# Nanobody variants against an Actinomycetes helix-turn-helix protein

The target is a helix-turn-helix domain-containing protein from Actinomycetes.

Target sequence: MTDRTGPTDDEASRALAELIIELKVCIDDLQHALERAEQLLEQRRGGRTWLSIISAESRPLIVERVSTTLESLATSGGRWRREEARALQAESVTITRIAELFGVTRQRISTLVRERTDTPLPRAGSDETGERVTAS

Starting nanobody, numbered sequentially along the chain: DVQLVESGGGLVQAGGSLRLSCAASGFTLSSGAMYWGRQAPGKGREWVSGINRSTGRTAYAKSVKGRFTISRDNAKNTLYLQMNNLKPEDTALYYCARYSGDSDYGGYWGQGTQVTVSS

Computed backbone of the complex, before any changes:
């Protein structure tokens, strides 16, 4: 009777595993952005002009790190929420009950479980570049 | 039947480099996450580095960031850990795993591969 609770390698668990990695990446990126912001303030307190400070910055800029972080979390979180809803539906949880658990409308859950996995979710930040440019 | 087999460990002097491999068999993953962990003598398990298999994005523990690089070769279904500028405190049994959400009990470690860094 042990294998019924063995590895539960389904789409929801894989999406959550990916979100965990993205959370770890995002924590590191935000830590770096915080450290850089403190360094810029120290440079300013030391008498440097803002033009001098900003002209010396290399990419990614602080706000670029924050924007990339928000986009990554929105994408990974959206996929997790979709697969979580599908997993609950597969367990015979009604759309009404899923909506209660998520704090959203039934119509939102119905749309969510029918979405194709490659449909992007709305994002707060810019999405002009970045994902296809992997320099090495 | 899913298997993860680690290799590439050994004895190396401080400042040296090693590349660990984790060969996966019994499945091919296009999504999910994998990670490297380690366990030093007399200490608990430590998460070292992970990779999102869908996006290729990577994360590192603070103690190894800048020195270690996780990567993958999807054609060979293999995960790698390039370890540079090794220090004696990196001495540990290194293992790879599929992420289970419970890092303390998220699966029994296989044999692992021993890395020993001499001072």

All structures and effects on binding described here are computed predictions, not measurements.

## The binder's loops along the target helix

Trial 1 makes two changes to the starting nanobody, G32K in CDR1 and S54R in CDR2. The pair is expected to hurt binding severely. Beforehand, the backbone of Gly32 and the neighbouring loop's Ser54 both hydrogen-bond to target Glu18; afterwards, the nanobody cannot be placed reliably on the target. Positive side chains might seem to suit a glutamate, but both are much longer than the residues they replace, and this trial alone cannot assign the loss to either. The starting sequence remains the working design.

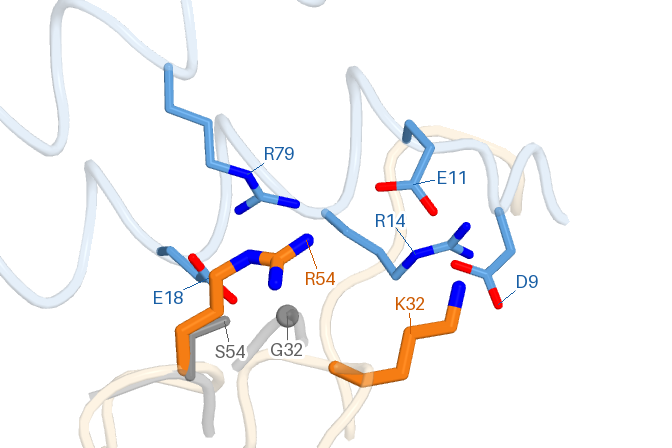
G32K and S54R laid onto the earlier pose near target Arg14, Glu18 and Arg79, with old side chains in gray, new ones in orange and target residues in blue. These views use one predicted model apiece and draw its polar contacts as dashes; some don't hold up in repeat predictions, and the text doesn't count them.

In trial 2, the single CDR2 change T55S is expected to hurt greatly. Thr55 hydrogen-bonds to target Glu22, whereas the serine variant has no dependable binding geometry. Serine keeps the hydroxyl and lacks only a methyl group, so threonine's branch may hold the hydroxyl, or the loop itself, in position. The working design keeps Thr55.

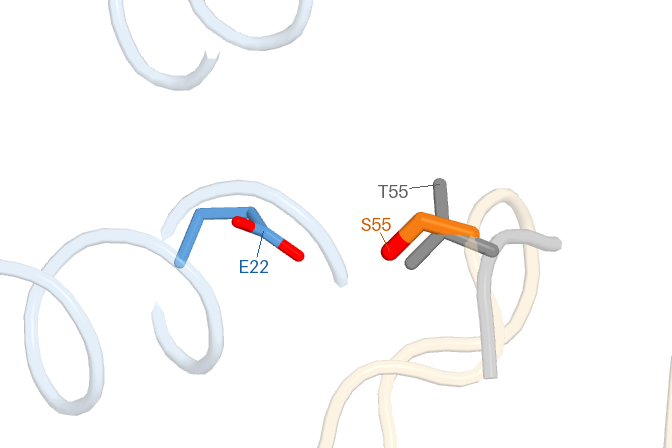
T55S superimposed on the earlier pose beside target Glu22.

Trial 3 combines G32S in CDR1 with R57K in CDR2, which is expected to hurt by a wide margin. Binder Arg57 lies against target Glu22 and Val25 and forms a salt bridge with the glutamate, while Gly32 bonds to target Glu18 through its backbone. The variant's placement is uncertain. Lysine preserves the charge but not arginine's broad hydrogen-bonding group, and serine may restrict a backbone shape open to glycine. Either could be responsible, and neither is kept.

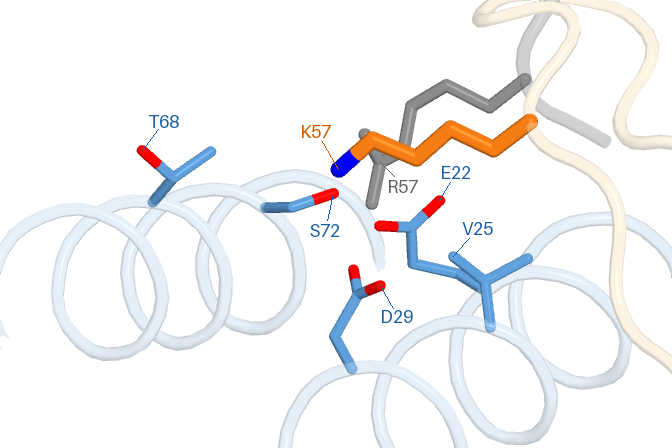
R57K with target Glu22, Val25 and Asp29.

Trial 4 introduces A33Y in CDR1 and Y99W in CDR3. These are expected to hurt substantially and are discarded. In the working design, Ala33 sits against target Ala17 and Ile21, and Tyr99 against target Ala17 and Ile20. No trustworthy complex emerges with the larger rings. This nonpolar face of the helix may already be closely fitted, so that extra bulk at one or both positions pushes the partners apart.

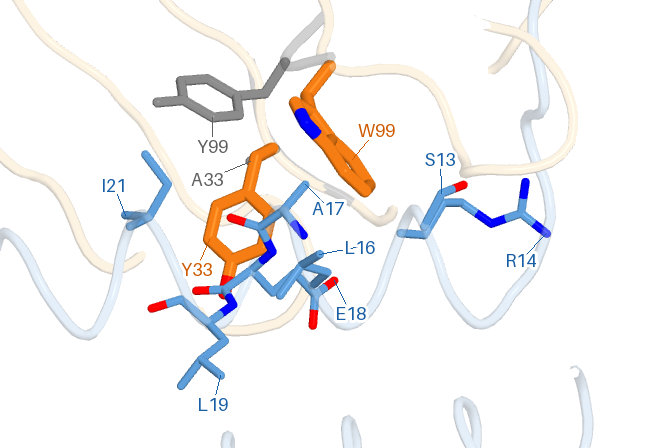
A33Y and Y99W laid onto the earlier pose around target Arg14, Ala17 and Ile21.

## CDR2 near target Glu18 and Ile21

Trial 5 tests S54R alone, and the change is expected to help. Where serine offers a hydrogen bond to target Glu18, arginine lies along that residue and forms a salt bridge with it. It also touches target Arg79, bringing like charges close together, a cost the salt bridge apparently outweighs. The nanobody shifts, gaining a backbone hydrogen bond between its Asp102 and target Thr8 and losing the packing of its Lys65 against target Asp28. This variant becomes the working design. The result also points to G32K as the damaging change in trial 1.

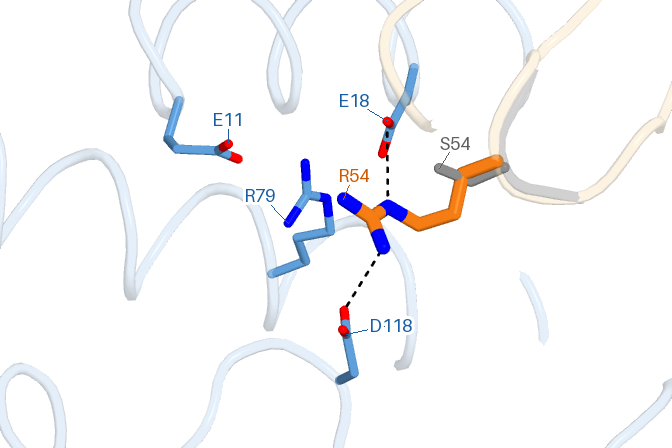
S54R with target Glu11, Glu18 and Arg79.

In trial 6, T28H in CDR1 and I51P in CDR2 are together expected to hurt severely. Thr28 only grazes target Asp3, as Ile51 does target Ile21, so those contacts hardly explain why the variant lacks a credible pose. One possibility is that proline, with its constrained backbone and missing amide hydrogen, distorts the strand leading into the CDR2 contacts. A role for histidine is not excluded, and both changes are dropped.

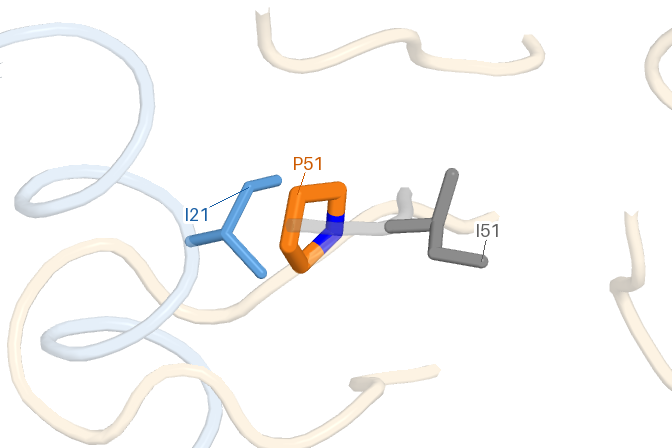
I51P superimposed on the earlier pose next to target Ile21.

Trial 7 pairs I51L with R54E, a combination expected to hurt greatly. Binder Ile51 is at the margin of the interface, but Arg54 supplies the salt bridge to target Glu18. The new contacts cannot be modelled with confidence. Glutamate at position 54 would bring a negative charge toward another, making repulsion a plausible cause, although this trial does not separate the changes. The working design stands.

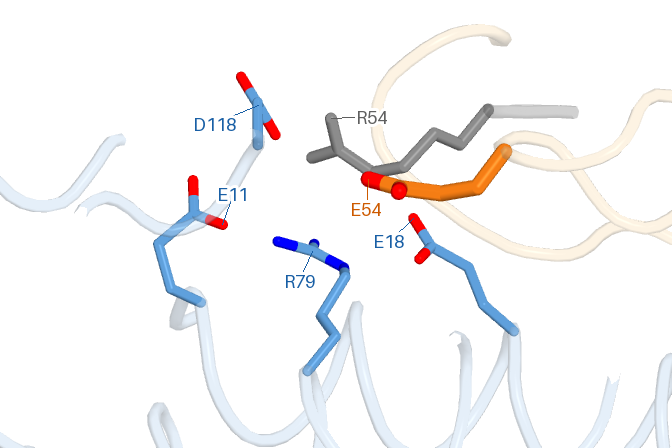
R54E laid onto the earlier pose near target Glu11, Glu18 and Arg79.

Trial 8 makes the change R54Y, which is expected to hurt badly and is not retained. The binder loses the charge that pairs with target Glu18, and no well-defined complex results. Because the small, neutral serine does support a pose here, charge is probably only part of the explanation. A rigid ring may fit poorly near target Glu18 and Arg79, where flexible arginine can adapt.

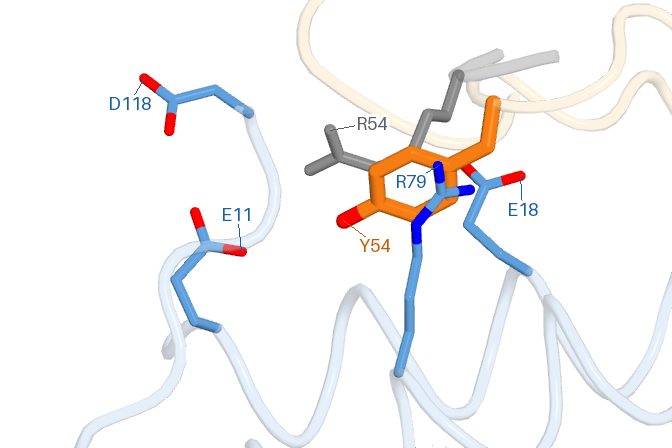
R54Y with target Glu11, Glu18 and Arg79.

Trial 9 applies I51L by itself; it is expected neither to help nor to hurt. Leucine, like isoleucine, merely brushes target Ile21. The pose moves and binder Asp102 loses its backbone hydrogen bond to target Thr8, with no evident net cost. The working design keeps Ile51, and the tolerance of leucine implicates R54E in the outcome of trial 7.

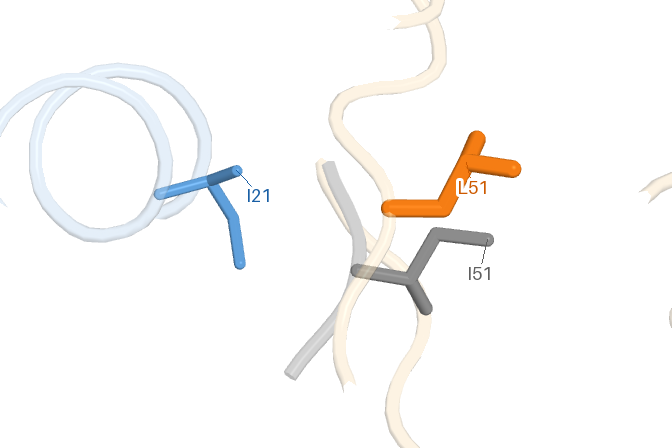
I51L beside target Ile21.

## The surface around target Ala17 and Ile21

Trial 10 brings together N52H in CDR2 and Y99L in CDR3. They are expected to hurt heavily, and neither is carried forward. Asn52 rests against target Glu18 and Ile21 while hydrogen-bonding to Glu22, and Tyr99 now covers target Ala17, Ile20 and Ile21. The variant finds no convincing position on the helix. Histidine may not reproduce the amide's bonding geometry, and leucine may cover less of the patch than an aromatic ring, but their separate effects are unknown.

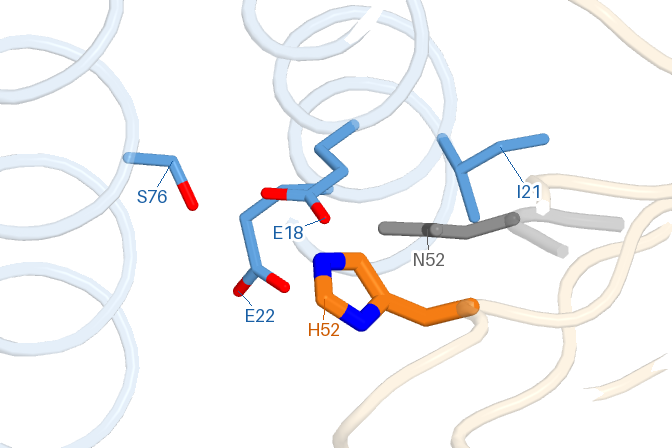
N52H with target Glu18, Ile21 and Glu22.

The CDR1 change in trial 11, A33F, is expected to hurt severely. Alanine's methyl group fits against target Ala17 and Ile21, while phenylalanine leaves the binding mode unresolved. Both side chains are nonpolar, so size is the likely problem. The same crowding could apply to tyrosine in trial 4, and the working design keeps Ala33.

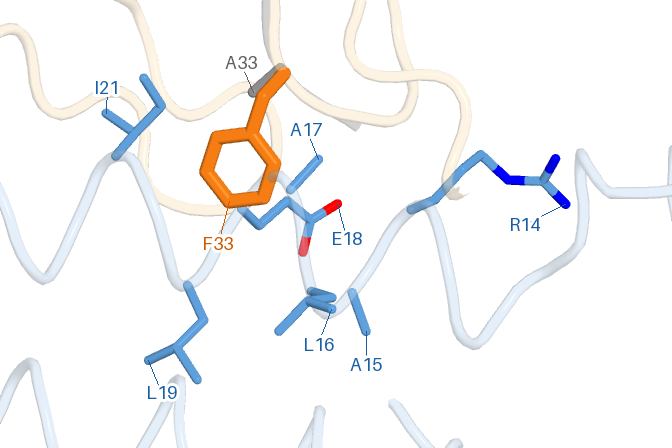
A33F superimposed on the earlier pose near target Ala17, Glu18 and Ile21.

## CDR2, CDR3 and the target's N-terminal region

Trial 12 combines R53L in CDR2 with R98S in CDR3. The pair is expected to help greatly, and both changes enter the working design. Position 53 makes no consistent target contact as either arginine or leucine, and Ser98 gives up the salt bridge from Arg98 to target Asp9 without forming a lasting contact of its own. The visible gains lie elsewhere: the nanobody repositions, its Ser100 hydrogen-bonds to target Asp9, and its Asp102 settles against target Pro7.

Removing the long arginine may let CDR3 sit better against the target's N-terminal loop. Leu53 could also act indirectly through the shape of CDR2, so the credit belongs to the pair. A design can evidently lose a salt bridge and still improve in predicted binding.

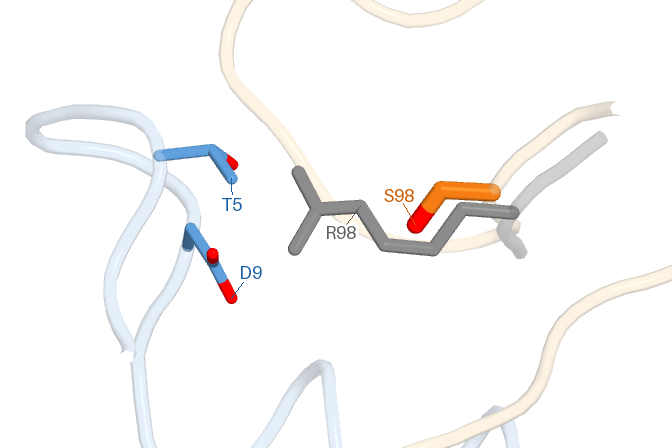
R98S with target Thr5 and Asp9.

Trial 13 restores a starting residue through R54S, and this is expected to hurt. The salt bridge to target Glu18 reverts to a hydrogen bond. As the pose shifts, binder Val2 and Phe27 lose their contacts with target Thr5, and binder Tyr99 loses its contact with target Ile20. In agreement with trial 5, arginine is preferred with or without the changes at positions 53 and 98, and it stays.

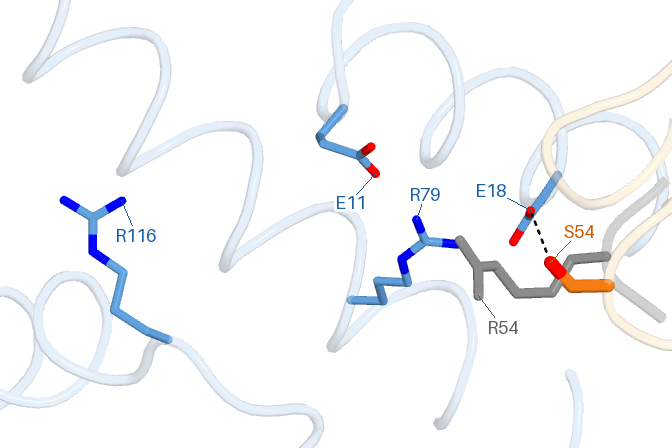
R54S with target Glu11, Glu18 and Arg79.

In trial 14, the adjacent CDR3 changes G101Y and D102N are expected to make little difference. The backbone hydrogen bond from Gly101 to target Thr8 gives way to tyrosine resting against target Asp9. Asn102 meets target Thr8, whereas Asp102 lies along target Gly6 and Pro7. Binder Val2 and Phe27 part from target Thr5, and binder Tyr99 from target Ile21. The new contacts seem to roughly offset the lost ones, and the working design is unchanged.

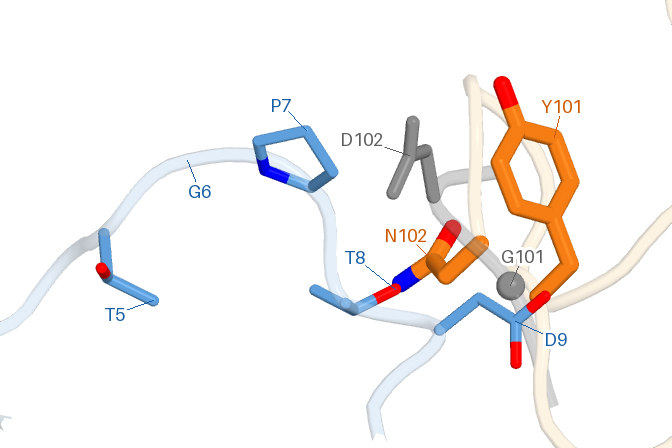
G101Y and D102N along target residues Thr5 to Asp9.

## CDR1 beside target Arg14 and Glu18

Trial 15 makes the neighbouring changes S31H and G32S, which are expected to hurt greatly. In the working design, Ser31 hydrogen-bonds to target Arg14 and the Gly32 backbone to target Glu18. Both bonds disappear, leaving only glancing contacts. The displaced nanobody also loses the packing of its Ala33 against target Ile21 and of its Val2 and Phe27 against target Thr5. Small residues may be what lets CDR1 approach the helix closely, though neither change is isolated here. Neither is adopted.

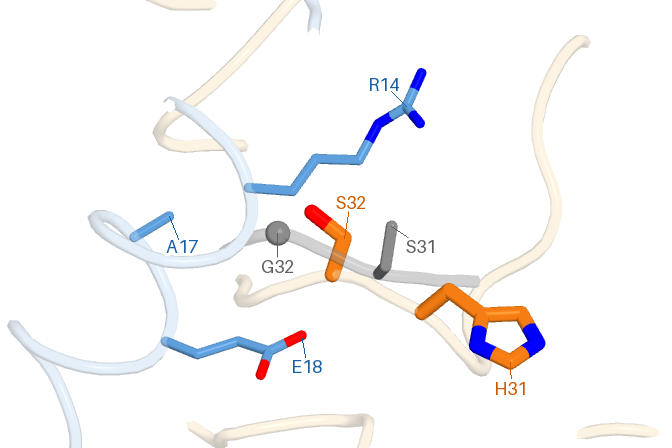
S31H and G32S with target Arg14, Ala17 and Glu18.

Trial 16 tests S31F, and binding is expected to be hurt. Phenylalanine lies against target Glu11 and Arg14 but cannot make serine's side-chain hydrogen bond. Binder Val2 and Phe27 again lose target Thr5, and binder Asp102 loses target Pro7. A nonpolar ring against charged residues appears to be poor compensation, so Ser31 is retained.

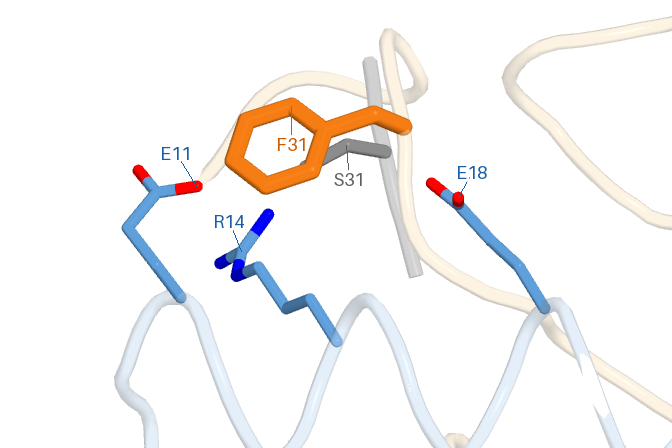
S31F with target Glu11, Arg14 and Glu18.

## The interface as a whole

The best design overall comes from trial 12 and carries R53L, S54R and R98S. It is predicted to bind far better than the starting nanobody, and its interface is modelled with confidence.

Final sequence: DVQLVESGGGLVQAGGSLRLSCAASGFTLSSGAMYWGRQAPGKGREWVSGINLRTGRTAYAKSVKGRFTISRDNAKNTLYLQMNNLKPEDTALYYCASYSGDSDYGGYWGQGTQVTVSS

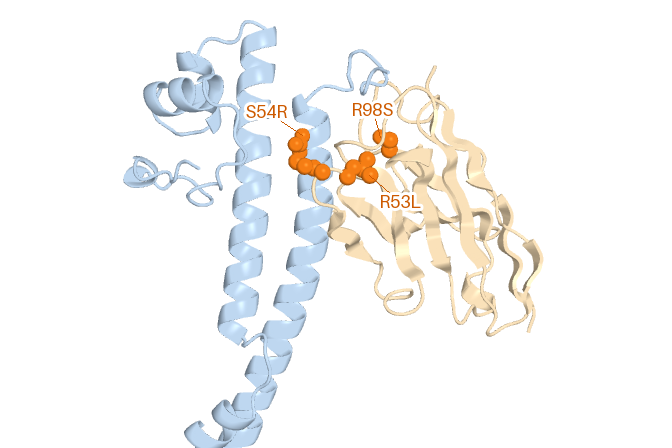
The whole final complex, with the target in pale blue, the binder in pale orange and the side chains that differ from the start as orange spheres.

The predictions favor a binder that meets the acidic residues of the target helix with positive charges and well-placed hydrogen bonds. Binder Arg54 pairs with target Glu18 and is preferred to serine, tyrosine and, by inference, glutamate. Binder Asn52, Thr55 and Arg57 converge on target Glu22, where even replacing threonine with serine is strongly disfavored. Framework contacts, which no trial changes directly, extend the interface: binder Lys65 pairs with target Asp28, and binder Trp47 lies against target Lys24.

Over the target's nonpolar Ala17, Ile20 and Ile21, the favored arrangement is a small Ala33 beside an aromatic Tyr99. Near target Arg14 and Glu18, it is a small, polar Ser31 followed by Gly32. Along the target's N-terminal loop, binder Ser100, Gly101 and Asp102 provide hydrogen bonds and close packing when Leu53 and Ser98 are present, with some latitude at positions 101 and 102. The evidence for binder positions 52, 53, 57, 98, 99, 101 and 102 comes only from paired changes, and Gly32 is likewise never changed alone. The predictions argue against bulky side chains at positions 31 to 33, a ring or negative charge at position 54, and possibly proline at position 51.